# Side-chain swaps in a minibinder against an Oleaceae SCP domain-containing protein

The target was an SCP domain-containing protein from Oleaceae.

Target sequence: MGSSYVVFTCLLILFVTNTGLAQNTIQDYLAVHNAARARVGVGPMRWDEKLATDARNYANKIKGRCLFQHSNGPYGENLALGTTMTGHQAVNLWVAERKDYNYRSNSCSRTCGHYTQVVWRKSVLLGCARVRCNNGNWFVICNYGPRGNIVGQRPY

Starting binder sequence: QYFLVLWNDEKGGDLDNLKLVPDPKKTTPKEQERRLKIFDELKKKYPKASASEFLKIFEKEIKK

Modelled complex:
Amino acid sequence: MGSSYVVFTCLLILFVTNTGLAQNTIQDYLAVHNAARARVGVGPMRWDEKLATDARNYANKIKGRCLFQHSNGPYGENLALGTTMTGHQAVNLWVAERKDYNYRSNSCSRTCGHYTQVVWRKSVLLGCARVRCNNGNWFVICNYGPRGNIVGQRPY
Amino acid sequence: QYFLVLWNDEKGGDLDNLKLVPDPKKTTPKEQERRLKIFDELKKKYPKASASEFLKIFEKEIKK
């Protein structure tokens, strides 16, 4: 599997890579989460098929009316909606809240609950889905297990 | 034109956890500020609305 991939492959990967290409694969969701977690010394998440299946089922349930609301399931849950919303973009929007998180005081200057869930140390399972709503917007949901954002606790 | 994000905690999450993110590639800074101001004012005016009910009100208001 190294055909395009180590030395000769760096040249061939460049022919097919789009730096900054937003994608919607399992690895795209994991890579952005785990980069943010690594930045603050938190262990990586793993993909979980149960969480992903539940995310998909919920997304399919709401895509008709595109109701932007939580599933009220047992997981931590980040949602995103937009006319051009990839999975990669959604996670980047959540991580961008890092600038509003004050680690020392464990507080947010504005809103940072998406970011705190992304970097929540005890949340080790991730499952996401992306669907196009009937109104043309894209809906992204990620489920986190165990849920984070426990009031009064620190993400890390 | 804009993105919406919503997060939960163990008690749930609705309007207080809803955030508008302007798309800088699709709107001017002036329109971004206008929409953020409307968003914040409406959250104060309708603190008990669900996120979906709130968004219907918000969409109507920004089209004025």

All structures and effects on binding here came from a structure prediction model, so they are presumably sensible estimates, but none was measured.

## 1. W7D+D9H+K19R

In the starting binder, Trp7 lay against target Gly113, His114 and Asn149, Asp9 touched target Arg147 and Asn149, and Lys19 formed a salt bridge with target Glu97. Together, the swaps were predicted to weaken binding.

Arg19 kept the salt bridge but sat near the target's like-charged Lys99. Asp7 lost the tryptophan's packing and the backbone hydrogen bond to target His114, His9 met target Asn72, and the binder shifted. Losing the ring may have mattered, but no swap could be singled out.

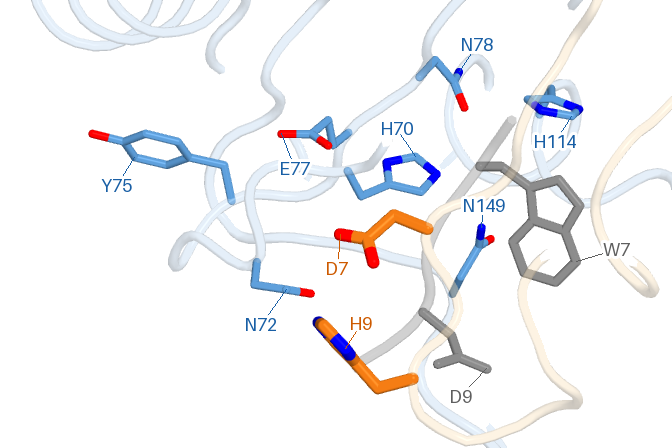
W7D and D9H near target His70, Asn72, Glu77, His114 and Asn149, with old side chains gray, new ones orange and target residues blue. The close-ups each come from a single predicted structure, whose polar contacts are dashed; the description keeps to bonds found in a majority of the models.

## 2. L4V+V5F+D9N

On the binder's first strand, Leu4 touched target Phe68 and Leu81, while Val5 sat among target Ala80, Leu93, Trp94 and His114. Asp9 followed in the loop, by target Arg147 and Asn149. By the model, this variant was less likely to bind than the start.

Phe5 kept valine's neighbors, but Val4 lost its packing against target Leu81, Asn9 disengaged, and binder Asn8 and Glu10 lost hydrogen bonds. One possibility is that the bulky ring disturbed the strand's fit.

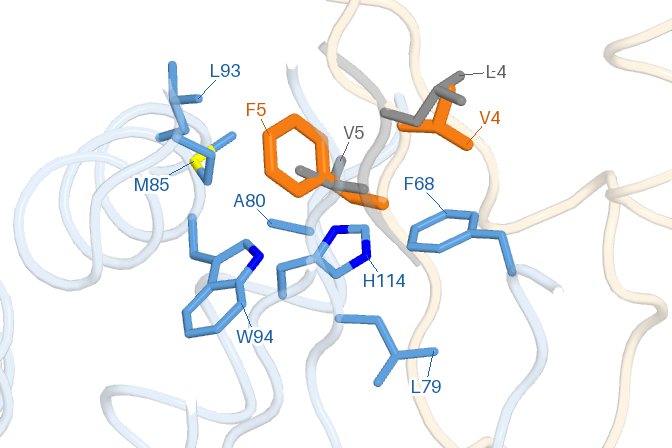
V5F and L4V beside target Phe68, Ala80, Leu93, Trp94 and His114.

## 3. W7Y

Binder Trp7, resting against target Gly113, His114 and Asn149, became tyrosine. The swap was predicted to strengthen binding, and this variant became the current lead.

Tyr7 kept the backbone hydrogen bonds to target His70 and His114, and touched target Thr111 in place of Asn149. A smaller ring with a polar tip may suit this partly polar surface.

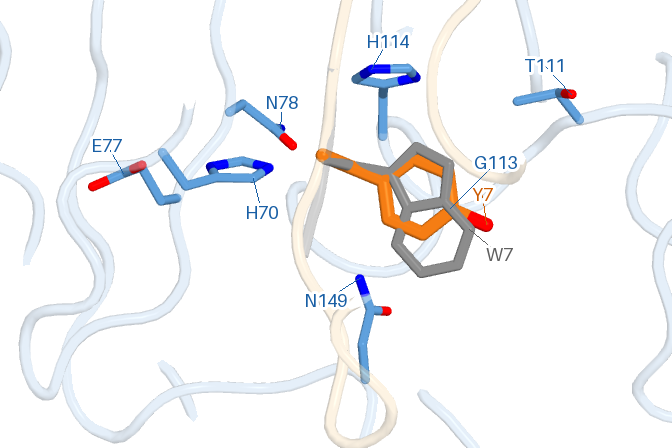
W7Y among target His70, Thr111, Gly113, His114 and Asn149.

## 4. V5T

Threonine replaced the similarly shaped binder Val5, which faced target Ala80, Leu93, Trp94 and His114. Predicted binding was essentially unchanged, so the current lead stayed.

Thr5 gained a hydrogen bond to target His114 and lost contact with Ala80. The polar gain may have offset a loss of hydrophobic packing.

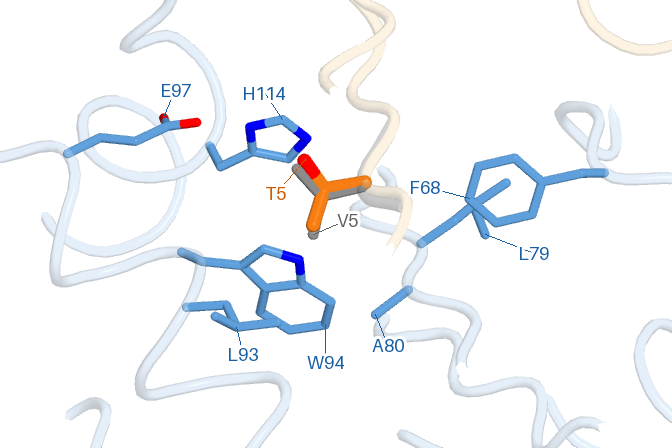
V5T facing target Ala80, Leu93, Trp94 and His114.

## 5. Q1F+Y2I

At the binder's N-terminus, Gln1 only grazed target Thr83, and Tyr2 brushed target Leu81 and Gly82. The pair of swaps was predicted to diminish binding sharply.

Both new residues remained peripheral. Farther along, binder Phe3 lost contact with target Gln89, and binder Glu10 lost its hydrogen bond to target Val151. The contacts at the swapped positions did not explain so large an effect.

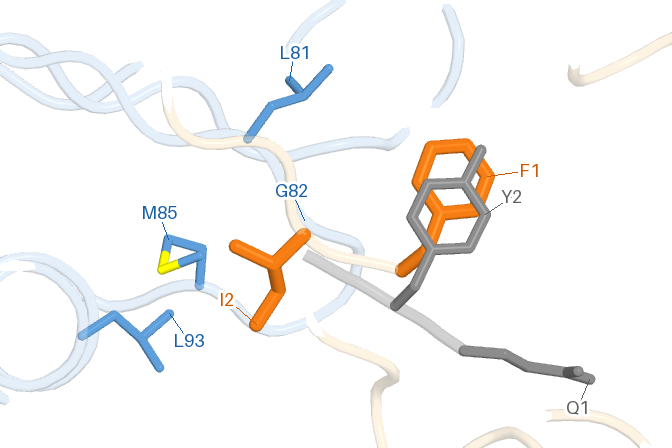
Q1F and Y2I near target Leu81, Gly82, Met85 and Leu93.

## 6. L6R+L55H

Binder Leu6 nestled against target Phe68, Gln69, His70 and Leu79, and Leu55, on the binder's second helix, also reached Phe68. With both replaced, the design was far less likely to bind, by the model.

Arg6 retained the backbone hydrogen bonds but lost packing against target Gln69 and Leu79, while His55 made no lasting contact. The hydrophobic patch around target Phe68 probably prefers nonpolar partners, though the two swaps' effects could not be separated.

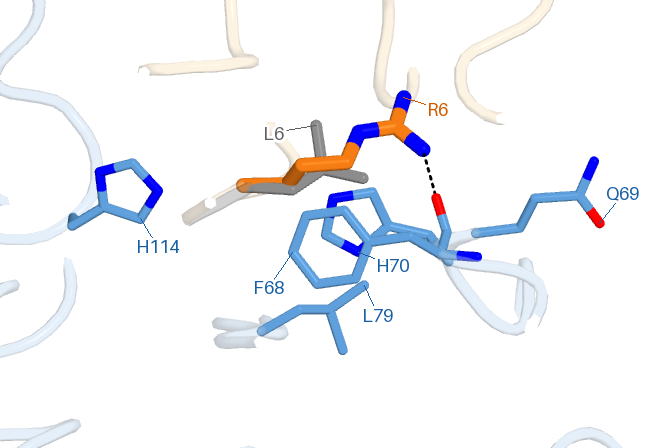
L6R beside target Phe68, Gln69, His70 and Leu79.

## 7. K11R

Lys11, in the loop after the binder's first strand, leaned on target Val151. Arginine made no appreciable difference to predicted binding and was not kept.

Arg11 touched the same valine, and binder Asp9 regained contact with target Asn149. Either long, positive side chain seemed adequate here.

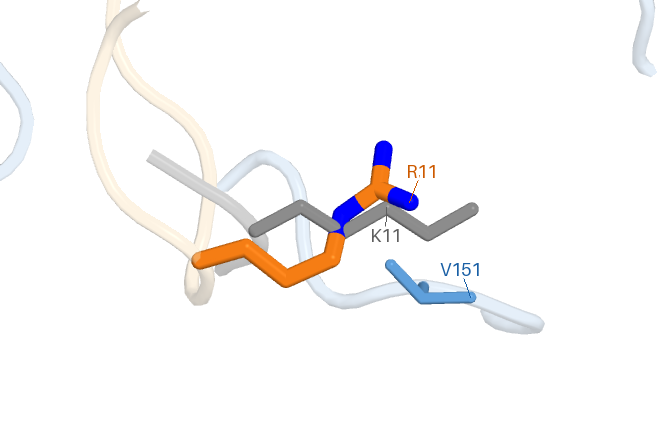
K11R next to target Val151.

## 8. F3Y+N8A+D14E

Binder Phe3 covered target Met85, Gln89 and Leu93, and the side chain of binder Asn8 hydrogen-bonded to the target backbone at Tyr75 and Glu77. Binder Asp14 just skimmed target His70. These swaps were predicted to weaken binding greatly.

Tyr3 gained a hydrogen bond to target Thr84 but left Gln89, and Glu14 stayed marginal. Ala8 could not make asparagine's side-chain bonds, a plausible cause that this variant did not isolate.

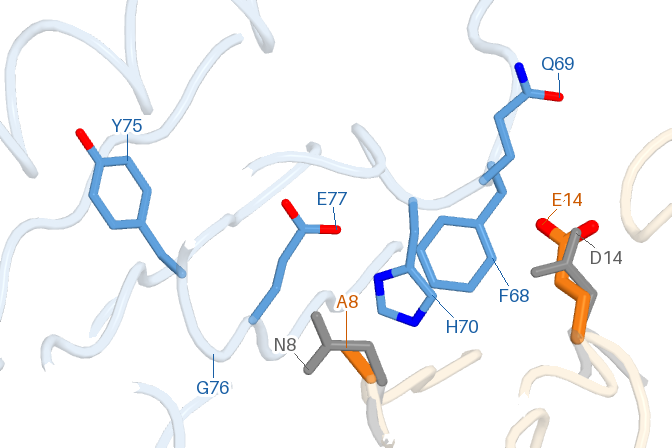
N8A and D14E near target His70, Tyr75, Gly76 and Glu77.

## 9. F3Q+N8D

Binder Phe3, on target Met85, Gln89 and Leu93, became glutamine, and binder Asn8, bonded to target Tyr75 and Glu77, became aspartate. The model made this variant much less likely to bind than the current lead.

Gln3 lost target Gln89. Asp8 gained a salt bridge with target Arg147 but lost the side-chain bonds to the target backbone, probably because aspartate lacks the amide's hydrogen-bond donor. The new charge pair evidently did not cover the combined losses.

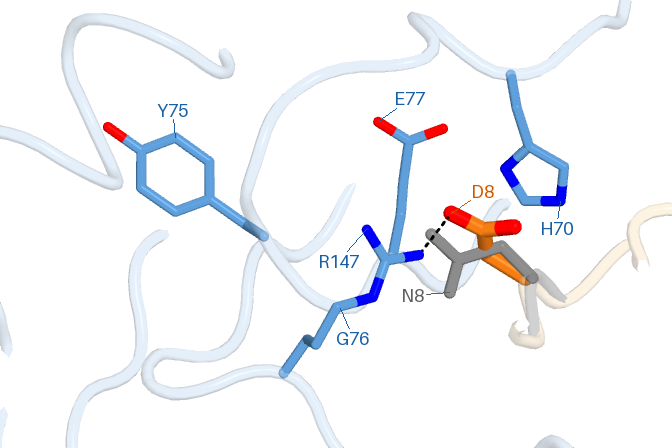
N8D among target His70, Tyr75, Glu77 and Arg147.

## 10. F3L

This swap changed only binder Phe3, the ring lying across target Met85, Gln89 and Leu93. Leucine was predicted to diminish binding severely.

Leu3 still touched target Met85 and Leu93 but no longer reached Gln89. Hydrophobicity alone was apparently insufficient, and this surface may need the breadth of an aromatic ring.

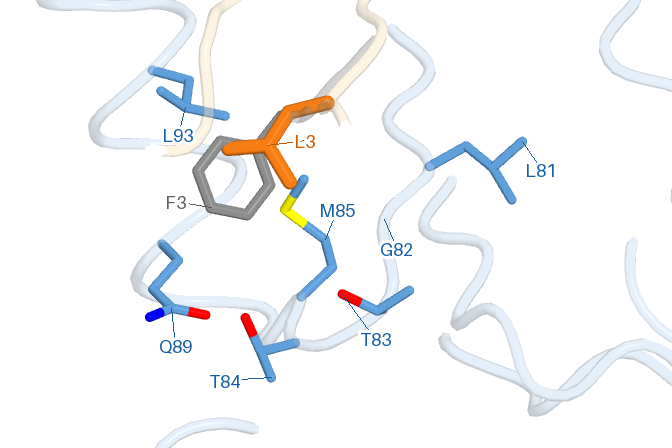
F3L against target Met85, Gln89 and Leu93.

## 11. L6P

Besides its side-chain packing, binder Leu6 made backbone hydrogen bonds with target Leu79 and His114. With proline there, binding was far less likely, by the model.

The binder could not be placed on the target with any confidence. Proline has no backbone NH and fits poorly within a strand, so it probably disrupted the pairing between binder and target strands.

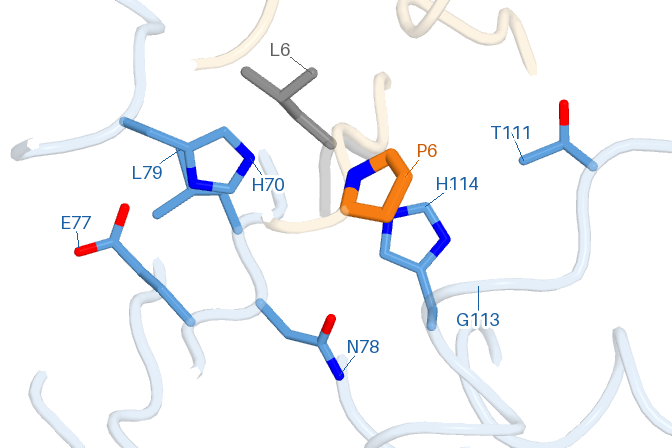
L6P with target His70, Glu77, Asn78, Leu79 and His114.

## 12. Y7T

Binder Tyr7 lay against target Thr111, Gly113 and His114. Shrinking it to threonine was predicted to weaken binding.

Thr7 formed new hydrogen bonds to target Asn78 and the backbone of Glu77 but lost Thr111, which bonded to the backbone of binder Asp16 instead. The added polar contacts seemingly could not replace tyrosine's fit.

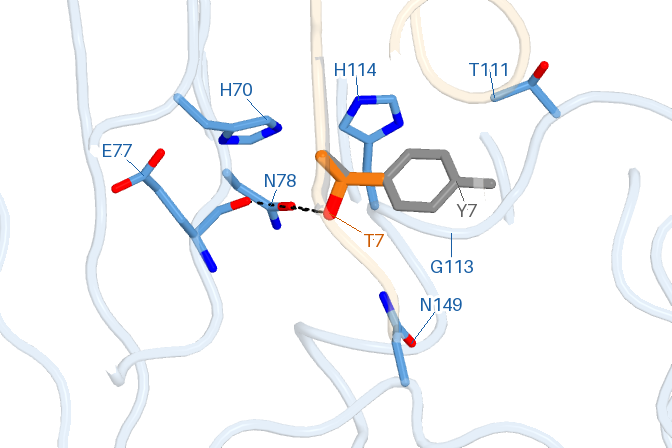
Y7T near target Glu77, Asn78, Thr111, Gly113 and His114.

## 13. Y7F

Phenylalanine removed only the hydroxyl from binder Tyr7, the neighbor of target Thr111, Gly113 and His114. This left the design less likely to bind, by the model.

Phe7 made the same contacts, so they did not explain the decline. The hydroxyl appeared to matter, perhaps by keeping the ring's tip compatible with water or polar surroundings.

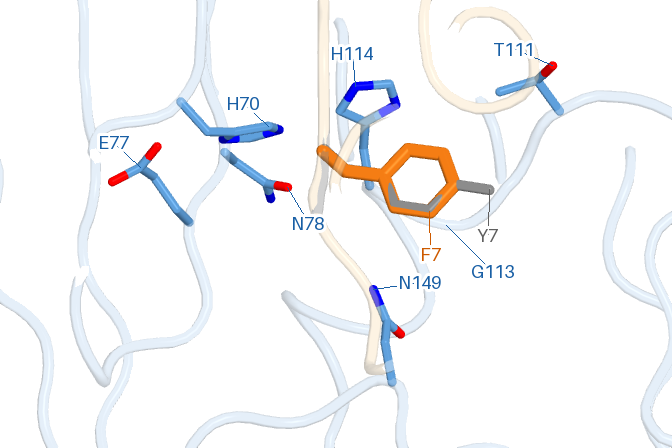
Y7F beside target His70, Thr111, Gly113 and His114.

## 14. Y2Q

Tyr2, at the start of the binder's first strand, made only glancing contact with target Leu81 and Gly82. Glutamine was predicted to diminish binding.

Gln2 brushed the same residues, leaving no explanation at the interface. Tyrosine might help to support the binder's own structure.

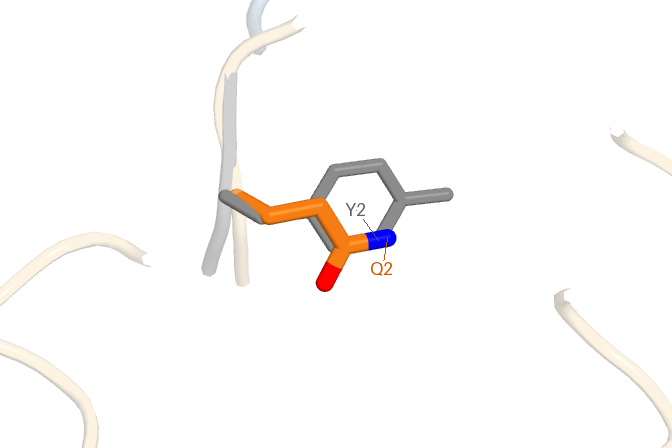
Y2Q, with no target residue close enough to be drawn.

## 15. Q1L

Binder Gln1 sat at the fringe of the interface, just within reach of target Thr83. The model predicted weaker binding with leucine.

Leu1 had no persistent target contact. Both variants with a hydrophobic first residue had now fared worse, suggesting a preference for a polar one, though the contacts offered little evidence.

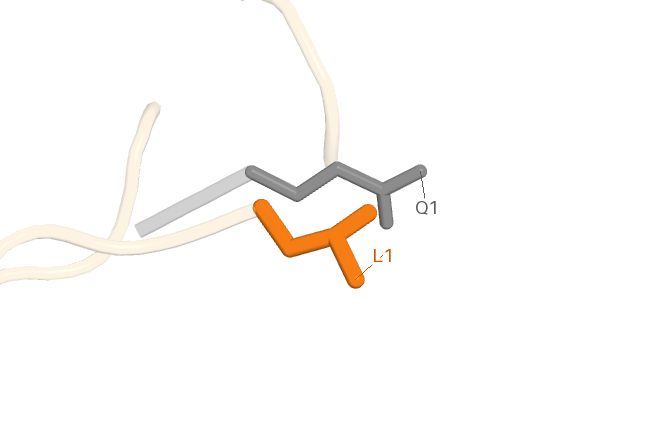
Q1L, with no target residue near enough to appear.

## 16. L4F+E10S+S52D

Binder Leu4 touched target Phe68 and Leu81, and binder Glu10 met target Ile150 and Val151. Ser52, on the binder's second helix, grazed target Leu67 and Phe68. The variant was about as likely to bind as the current lead, by the model, and was not adopted.

Ser10 added a backbone hydrogen bond with target Asn149, and Asp52 bonded to the backbone of target Phe68. However, Phe4 lost packing against target Leu81, and binder Leu6 lost target Gln69. Gains and losses may have cancelled.

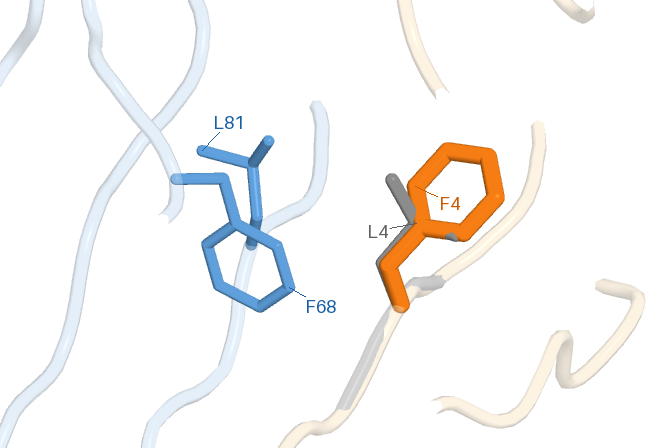
L4F next to target Phe68 and Leu81.

## 17. N8I

Isoleucine replaced binder Asn8, whose amide bonded to the target backbone at Tyr75 and Glu77. This single swap was predicted to weaken binding drastically.

Ile8 preserved the main-chain hydrogen bonds but lost those of the side chain, along with contact to target Gly76. Every variant lacking Asn8 shared these losses and a steep decline, which suggested that the amide was an anchor.

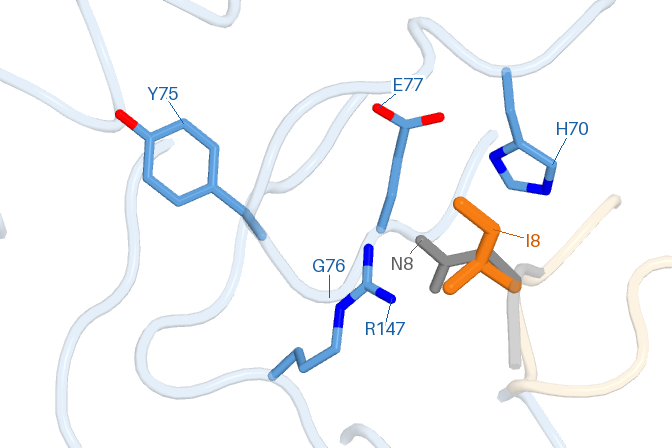
N8I among target His70, Tyr75, Gly76 and Glu77.

## 18. L4V+V5T

Binder Leu4 rested on target Phe68 and Leu81, and binder Val5 on target Ala80, Leu93, Trp94 and His114. Swapping both was predicted to boost binding, and they joined W7Y in the current lead.

Val4 and Thr5 retained all those neighbors, and Thr5 hydrogen-bonded to target His114. Binder Phe3 traded target Gln89 for Gly82. Because V5T alone had been neutral, L4V appeared to contribute, either by itself or in partnership. Valine's preference for strands may have helped to seat the threonine, whereas no net benefit had appeared alongside V5F+D9N.

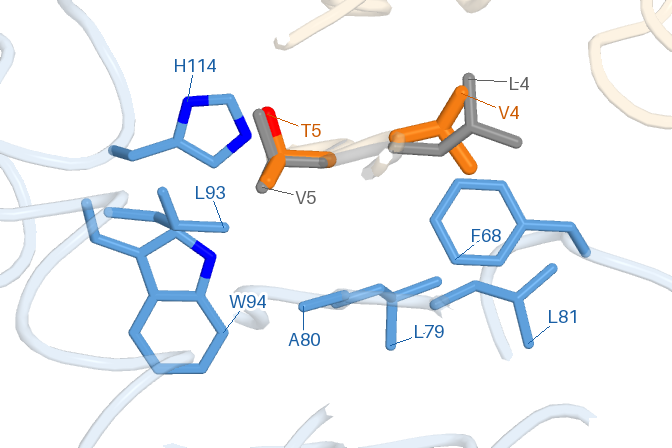
V5T and L4V against target Phe68, Ala80, Leu81, Trp94 and His114.

## 19. E10S+R35F+S52D

In the current lead, Glu10 hydrogen-bonded to the backbone of target Val151, Ser52 touched target Leu67, and Arg35, on the first helix, had no stable contact with the target. The swaps were predicted to strengthen binding, and all were kept.

Ser10 preserved the Val151 bond, touched target Ile150 and added a backbone bond with target Asn149. Asp52 bonded to the backbone of target Phe68, and binder Phe3 regained target Gln89. Phe35 remained out of steady contact. The new bonds plausibly helped, but E10S+S52D had brought no net gain alongside L4F, and an indirect effect of Phe35 could not be excluded.

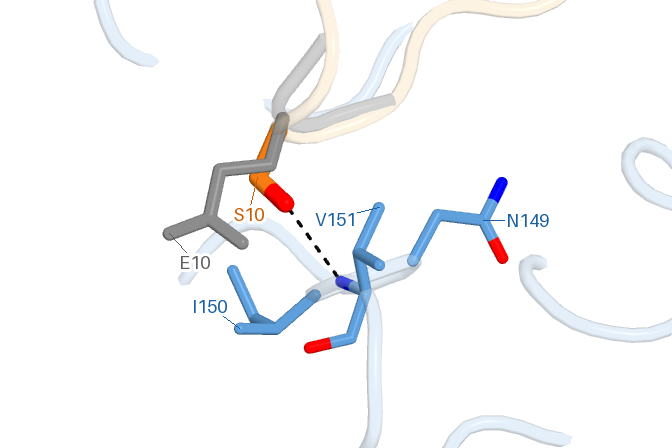
E10S beside target Asn149, Ile150 and Val151.

## The final design and what the target favored

The best design was variant 19, carrying L4V+V5T+W7Y+E10S+R35F+S52D. By the model, it was far more likely to bind than the start, and its interface was predicted with confidence.

Final binder sequence: QYFVTLYNDSKGGDLDNLKLVPDPKKTTPKEQERFLKIFDELKKKYPKASADEFLKIFEKEIKK

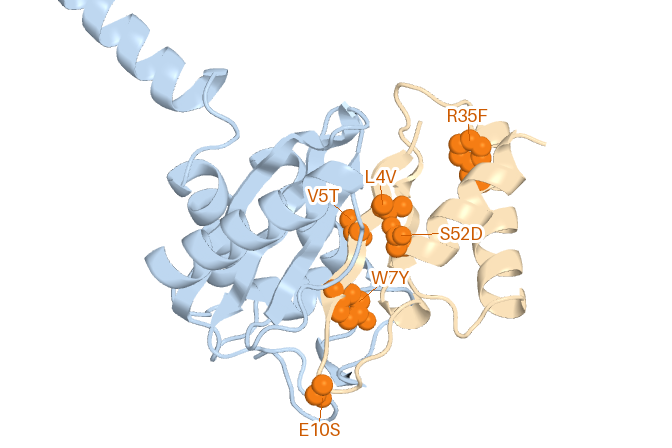
The final complex, with the target pale blue, the binder pale orange and side chains that differ from the start as orange spheres.

The predictions favored a binder whose residues 3 to 8 formed a strand paired with the target's backbone at Glu77, Leu79 and Leu81. Along that binder strand, they favored phenylalanine at 3 over target Met85 and Leu93, a compact valine and threonine pair at 4 and 5, and leucine at 6 against target Phe68. Tyrosine did best at 7, beside target His114, and asparagine at 8, bonding to the target backbone.

Around this core, binder Leu18 and Leu55 added nonpolar cover for target Phe68, and binder Lys19 paired with target Glu97. Short polar residues at binder positions 10 and 52 supplied hydrogen bonds, although their benefit appeared only in combination with other swaps. Position 11 accepted lysine or arginine.

The predictions argued against proline in the binder's pairing strand, replacing Asn8, removing the ring at 3, or removing the ring or hydroxyl at 7. Less directly, combined swaps argued against bulk at 5 and polar replacements for the leucines around target Phe68. They also favored keeping binder Gln1 and Tyr2, despite how little those residues touched the target.